Client: The target is AP-5 complex subunit sigma-1 isoform X2, from Percomorphaceae.

Target sequence: MVRCFLIHTVCPVSALSPGESRVLYSRVFGPDEGVLCDQDPELSPEERRLLQKEKVAVVARQVRSAVSLSREASDRQLVEVMPGDEALALQEADSGVVRLRARDPFSEEMSALWLGVQSLGFTLVCEPHENLLLAEGTLRNLTRHCLEHLHMLGQGSEVPSQS

Starting minibinder sequence: QLEELLRKVKEELNIEDEEDRKSFLDFIVFILLFKWYYGPLSSEERREKLEEAFKLNKNLSKFYPYVDEVLEVWDEEN

Structure prediction before any mutation:
């Protein structure tokens, strides 16, 4: 089962500490919408949302670190992409998998599949037994549609924030 | 199929401001991950789950008129 999908920063942001990642969009799946709270029924809806936001931020940070390491190891420069050429940007994307350990941040181990498209990370968090090849294909297809229809890489464009 | 649906929805709902773009992003994410989240469902069950989501989720409610078209795109897969 897919647990969540994130769009987040993978490059330095002047308003954030080094190594931090800003989550621009998240969608969580599972029972109770706030499933990231480890199913504690005593939490209020607001507490569940805050805990979810904290766990999503942990994922984003780990993925940003992995993207940075991957880019340093490859010694490749990011290809400059014109606004409106989202297909080239996706073709040039870095990719990888982060193994999220149990309780960091989910109750069990997870796999975070990621695409680094310029300054943005697109991350799909999957349960351990999922077919990661199918998940990677789904992630690429989802990322393509996000880039093409929302122009997230264009000058002055912003990824819509989740309310 | 899916690409055509997304262009149609974006054009007909005039997705331009940040709030509409957010809703459209929610729509894209939901319909692409739907089968993964719910697993194998009958056509009747898919309609029920899709209609429920579009009626109860404020970010998705504007897409309720497109339920039939979403179902057609999914039926054309495989």
């Amino acid at each position: 089962m897919v647990r969540c999908f994130l769009i987040h920063t993978v490059c330095p942001v002047s308003a954030l500490s080094p190594g931090e990642s800003r989550v621009l969009y998240s969608r969580v799946f599972g029972p109770d919408e706030g499933v990231l709270c480890d199913q504690d029924p005593e939490l209020s809806p607001e507490e569940r949302r805050l805990l979810q936001k904290e766990k999503v931020a942990v994922v984003a940070r780990q993925v940003r670190s992995a993207v940075s390491l991957s880019r340093e190891a490859s010694d490749r420069q990011l290809v400059e992409v014109m606004p409106g050429d989202e297909a080239l940007a996706l073709q040039e994307a870095d990719s990888g998998v982060v193994r999220l350990r149990a309780r960091d941040p989910f109750s069990e181990e997870m796999s975070a599949l990621w695409l680094g498209v310029q300054s943005l990370g697109f991350t799909l968090v999957c349960e351990p037994h999922e077919n990661l090849l199918l998940a990677e294909g789904t992630l690429r297809n989802l990322t393509r549609h996000c880039l093409e229809h929302l122009h997230m890489l264009g000058q002055g464009s912003e990824v819509p924030s989740q309310s | 199929q899916l690409e055509e649906l997304l262009r149609k929805v974006k054009e007909e709902l005039n997705i331009e401001d940040e709030e509409d773009r957010k809703s459209f992003l929610d729509f894209i994410v939901f319909i692409l991950l739907f089968k993964w989240y719910y697993g194998p469902l009958s056509s009747e069950e898919r309609r029920e789950k899709l209609e429920e989501a579009f009626k109860l989720n404020k970010n998705l409610s504007k897409f309720y008129p497109y339920v039939d078209e979403v179902l057609e795109v999914w039926d054309e897969e495989n």

Consultant: The structures and binding effects here all come from computation, not measurement.

Client: Would the binder mutations E3K, F24Y and I28M strengthen its grip on the target?

Consultant: No, the predicted grip is much weaker. In the binder's first helix, position 3 loses its hydrogen bond to target H145. In the second, Y24 hydrogen-bonds to target H149 and M28 settles against H145, C146 and H149. The bulkier pair may crowd this patch, since binder L6 and R21 also lose contacts.

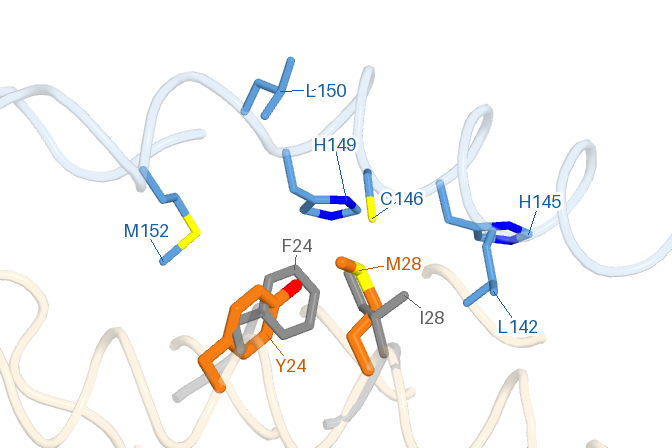
I28M and F24Y near target H145, C146 and H149, with old side chains gray, new ones orange and target residues blue. Only one of the repeated predictions is pictured each time, with dashes for its possible hydrogen bonds; the discussion ignores those that don't recur across predictions.

Client: Would R21K with L25Q tighten or loosen the grip?

Consultant: Loosen it greatly, by prediction, and the mutant has no reliable placement. In the parent sequence, R21 hydrogen-bonds to the backbone of target L150 and E158, while L25 lies against target I7, Y25 and L150. Lysine offers fewer hydrogen-bond donors, and glutamine puts a polar group on a greasy surface; either could matter.

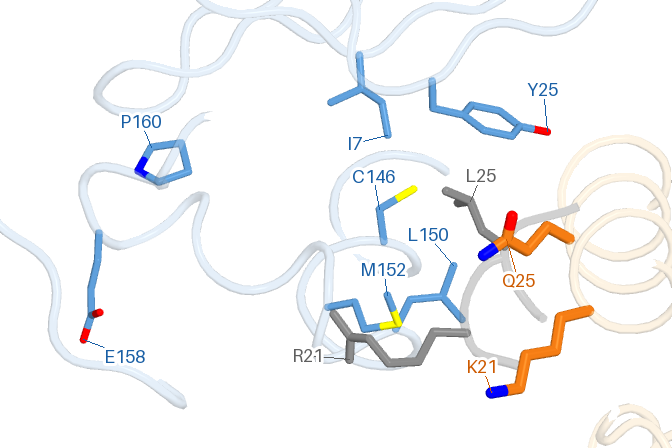
L25Q and R21K beside target I7, Y25, L150 and E158.

Client: Is R21M with W36A favourable or unfavourable for binding?

Consultant: Strongly unfavourable in the model, again without a trustworthy bound arrangement. Methionine cannot make arginine's side-chain hydrogen bonds, and alanine removes the ring that covers target V2, E130, L134, A135 and T138. Both ends of the binder's second helix probably lose support.

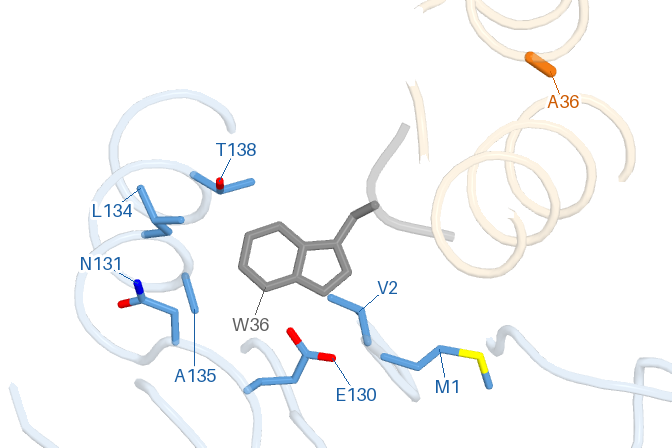
W36A laid onto the parent's pose, near target V2, E130, L134 and T138.

Client: Would E3L, L25V and Y37R strengthen the grip?

Consultant: No, they are predicted to weaken it. Binder L3 gives up the hydrogen bond to target H145, and the shorter V25 no longer reaches target I7. Binder Y37 rests on target M1 and F29, whereas arginine only grazes M1. A few new contacts elsewhere apparently fail to compensate.

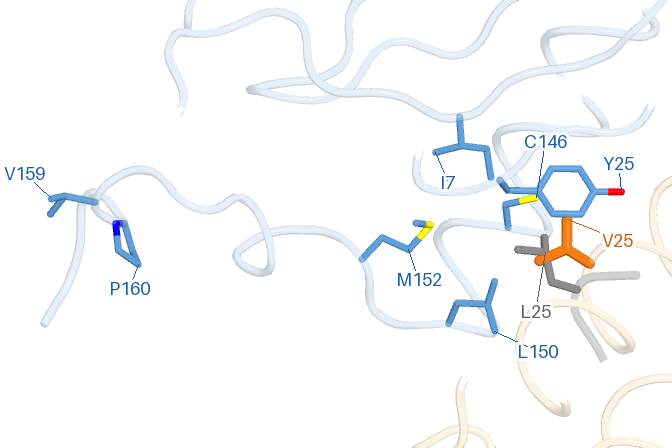
L25V near target I7, Y25 and L150.

Client: Would W36H with Y37N tighten or loosen it?

Consultant: Tighten it, the model says, so this mutant becomes the parent sequence. Binder H36 keeps tryptophan's neighbours and adds hydrogen bonds to target E130 and T138. Binder N37 leaves target F29 but stays on M1 and hydrogen-bonds to the V2 backbone. This partly polar patch seems to suit smaller side chains that can pair with its polar groups.

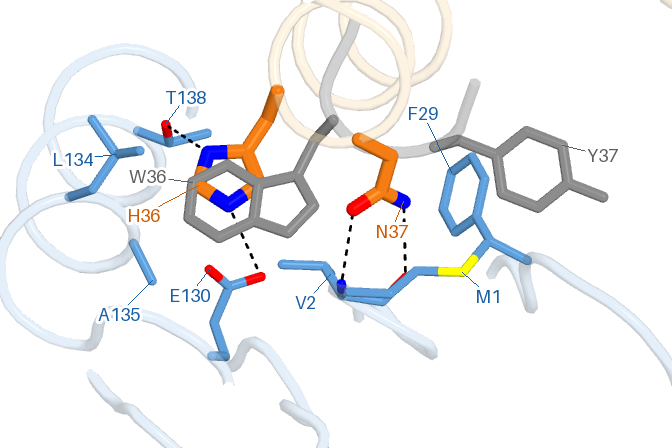
W36H and Y37N among target M1, V2, E130 and T138.

Client: How would you class F24L with V29A, favourable or unfavourable?

Consultant: Neither; it looks neutral in the predictions, and the parent sequence stays. Binder residue 24 moves from target H149 to L150. Binder A29 retains target F5 and Y25 but loses R27, F29 and L142. A small side chain seems tolerable there, although new contacts from binder K10 and I28 may offset a loss.

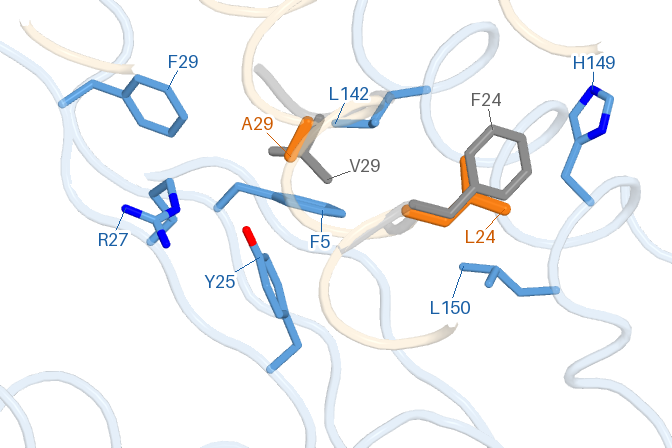
V29A and F24L near target F5, Y25, H149 and L150.

Client: Would V29M and L33R strengthen the hold?

Consultant: No, the computed hold weakens sharply and the binder shifts. Binder L33 sits among target V2, F5, F29, L124 and L142; arginine keeps only F29. Binder M29 loses target Y25 and R27, and N37 loses its backbone hydrogen bond. Two longer side chains, one charged, may fit poorly on this hydrophobic surface.

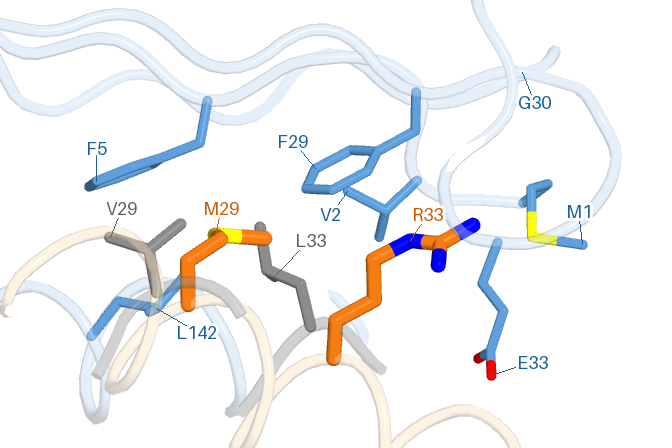
L33R and V29M near target V2, F5, F29 and L142.

Client: Would L25I with V29W make the grip tighter or looser?

Consultant: Much looser, as modelled. Binder I25, like valine earlier, misses target I7. W29 keeps valine's partners and adds a hydrogen bond to target Y25, but binder L33 loses target F5 and L124. The large ring may be displacing its neighbours.

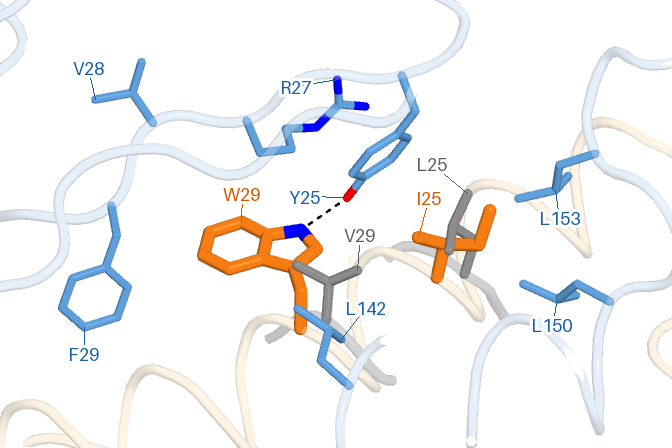
V29W and L25I near target Y25, R27, F29 and L150.

Client: Are R21K, F24N and D26E favourable or unfavourable together?

Consultant: Very unfavourable, by prediction. Binder K21 touches target L153 in place of L150, losing the backbone hydrogen bond. N24 still meets target H149, and E26 preserves aspartate's hydrogen bond to target Y25 and salt bridge with R27. Binder L2, L6 and K10 also lose contacts, so the damage seems to lie away from position 26.

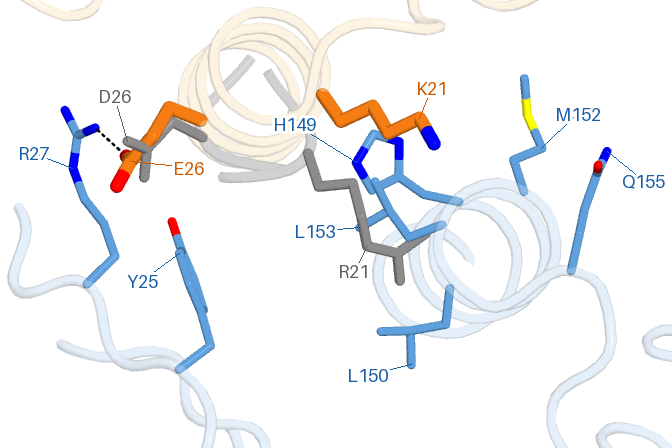
D26E and R21K near target Y25, R27, L150 and L153.

Client: Would L2N and E3Y strengthen the grip?

Consultant: No, predicted binding stays roughly where it was. Binder N2 only brushes target H145, where leucine rested. Y3 lies against target H145 and H149, giving up glutamate's salt bridge with R144 but also its repulsion from E148. Those effects may cancel.

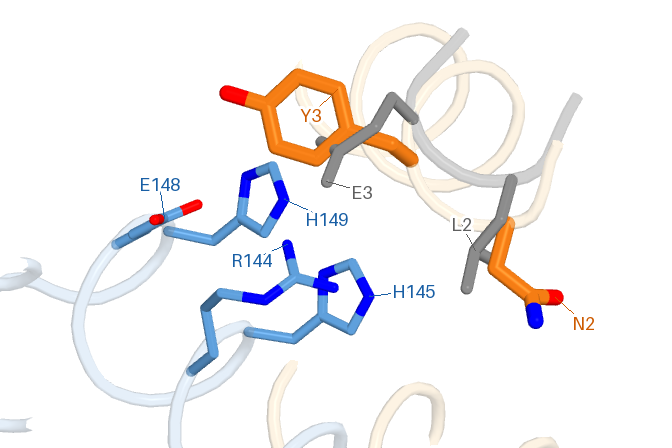
E3Y and L2N beside target R144, H145, E148 and H149.

Client: Would K10M with L33H tighten or loosen it?

Consultant: Likely neither, according to the model. Binder M10 loses lysine's hydrogen bond to the target H149 backbone, H33 keeps only target F29, and R21 loses its bond to target L150. Binder I28 and L32 gain contacts, but that hardly explains so little change.

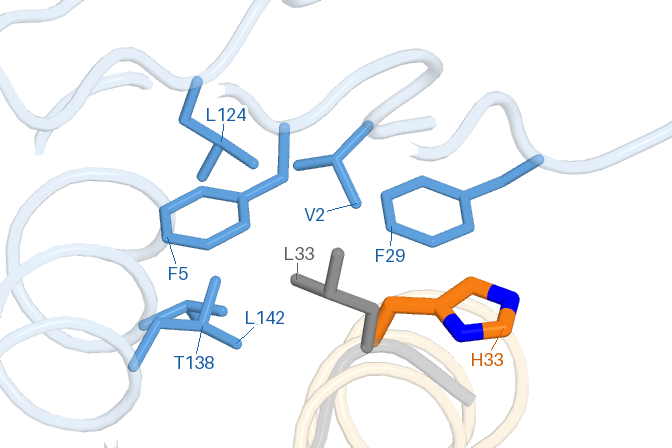
L33H near target V2, F5, F29 and L142.

Client: Is the combination K22L, F24W and L60S favourable or unfavourable?

Consultant: Heavily unfavourable, as computed. Binder L22 gains contact with target Y25 and Q162, while W24 moves from target H149 to L150. Binder L6 and K10 lose contacts, perhaps because tryptophan crowds the first helix. Loop position 60 has no lasting target contact either way, though serine could affect the binder's fold.

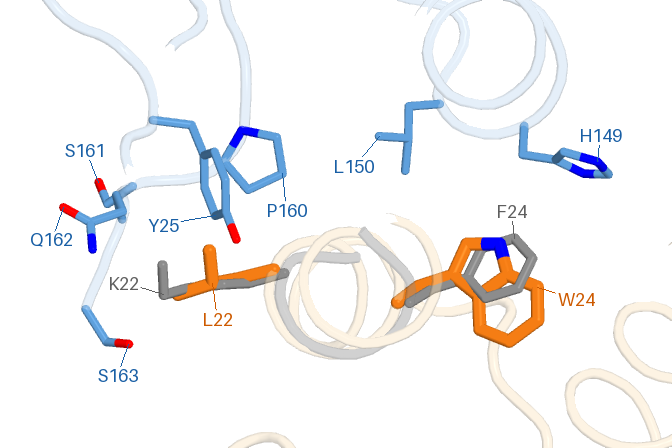
K22L and F24W near target Y25, H149, L150 and Q162.

Client: Would K10R and V29A strengthen the hold?

Consultant: No, the expected binding is about the same. Binder R10 keeps the hydrogen bond to the target H149 backbone and also leans on that residue. A29 again retains only target F5 and Y25, further suggesting that less bulk is tolerated here.

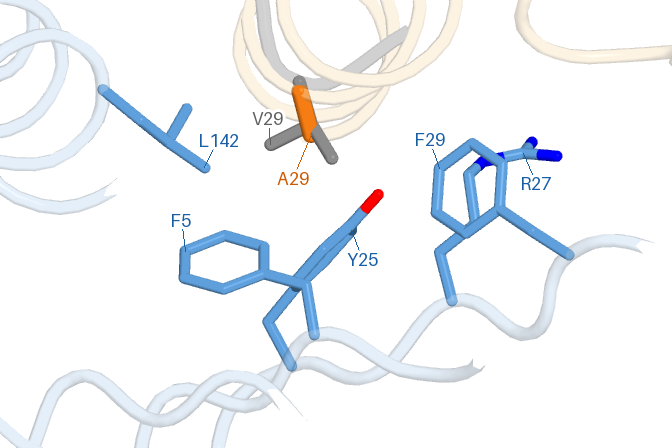
V29A near target F5, Y25, R27, F29 and L142.

Client: Would V29M, H36K and N57D tighten or loosen the grip?

Consultant: Loosen it substantially, the predictions say. Binder K36 forms a salt bridge with target E130 but loses L134 and the hydrogen bond to T138. M29 loses target R27 and F29. In a binder loop, D57 gains a salt bridge with target R27. The new charge pairs apparently cannot make up for poorer fit.

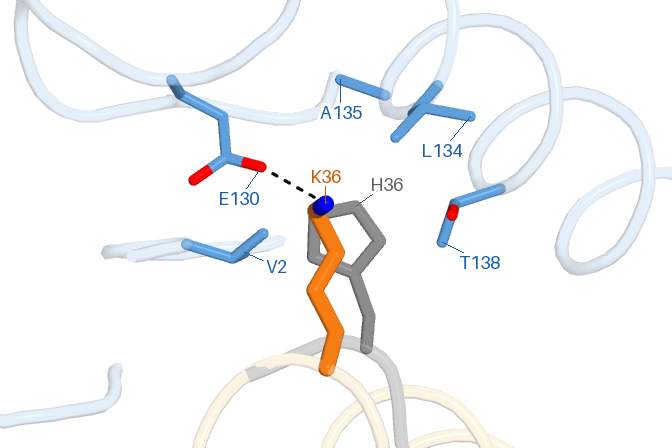
H36K among target V2, E130, L134, A135 and T138.

Client: Is L32H with N57D favourable or unfavourable?

Consultant: Favourable in the model, and this becomes the parent sequence. Binder H32 keeps leucine's contacts with target L142 and H145, reaches N141 and hydrogen-bonds to H145. D57 again pairs with target R27, which asparagine scarcely reaches. These polar matches may outweigh the hydrophobic contacts that binder L33 loses, though their separate shares are unknown.

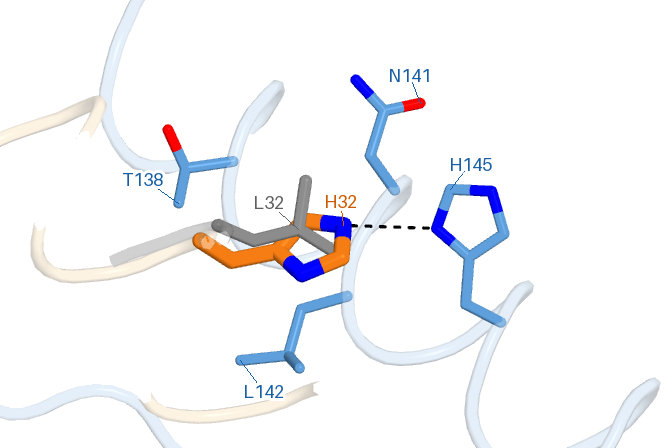
L32H beside target N141, L142 and H145.

Client: Would E3S, F30Y and W74I strengthen the grip?

Consultant: Yes, they strengthen predicted binding, and all are carried into the parent sequence. Binder S3 gives up a salt bridge with target R144 and hydrogen bonds to H145 and H149, but removes the negative charge near E148. Y30 keeps target F29 and adds R27. Position 74, in the fourth helix, makes no stable target contact before or after. The contacts alone do not clearly explain the gain.

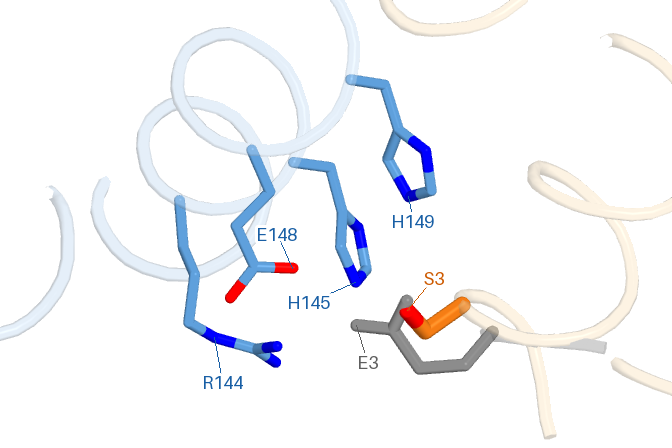
E3S near target R144, H145, E148 and H149.

Client: Would L2Y with L6F tighten or loosen it?

Consultant: Probably neither; computed binding is much the same, so the parent sequence stays. Binder Y2 still rests on target H145, and F6 on H145 and H149. The rings find no new partners, and while binder I28 and L33 gain contacts, H32 loses its hydrogen bond.

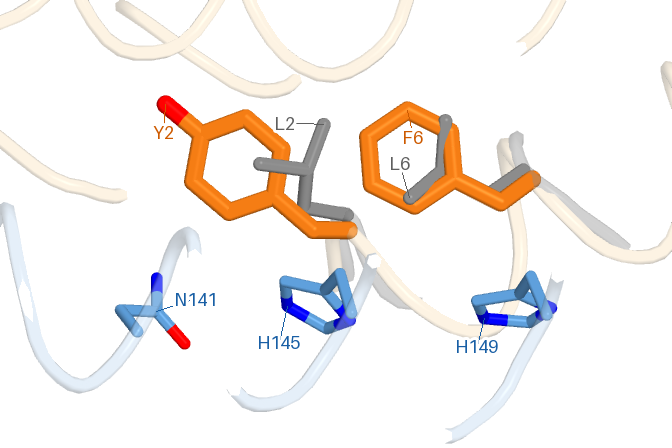
L6F and L2Y near target N141, H145 and H149.

Client: Which design is best overall?

Consultant: The one carrying E3S, F30Y, L32H, W36H, Y37N, N57D and W74I. It is predicted to bind far better than the start, with a confidently modelled interface.

Final sequence: QLSELLRKVKEELNIEDEEDRKSFLDFIVYIHLFKHNYGPLSSEERREKLEEAFKLDKNLSKFYPYVDEVLEVIDEEN

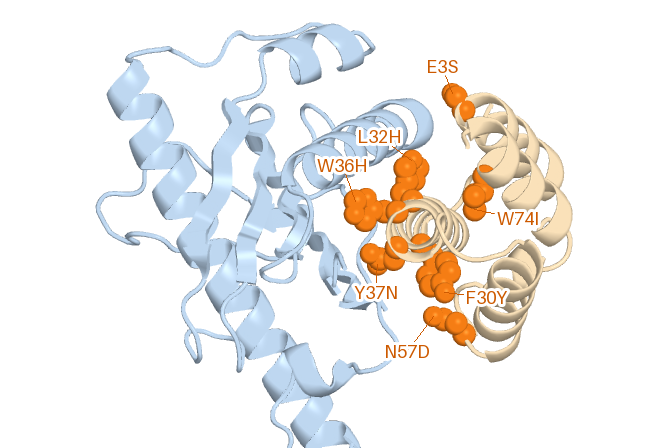
The final complex, with the target pale blue, the binder pale orange and side chains that differ from the start as orange spheres.

Client: What does this target want from a binder?

Consultant: The predictions favour a helix with a compact hydrophobic middle and well-matched polar groups around it. On the binder, keep R21 against target L150, leucine at 25 to reach target I7, and valine or alanine at 29 over target F5 and Y25. Acidic residues at binder positions 26 and 57 pair with target R27, while Y30 covers R27 and F29.

Further along, the predictions favour binder H32 against target H145, H36 bonding to target E130 and T138, and N37 bonding to the target V2 backbone. The first helix covers target H145 and H149 and tolerates several substitutions.

Avoid replacing binder R21 or L25, enlarging positions 24 or 29, or putting arginine at 33 or alanine or lysine at 36. Every such mutant is predicted to bind worse, though each carries other mutations too, so these cautions are inferences.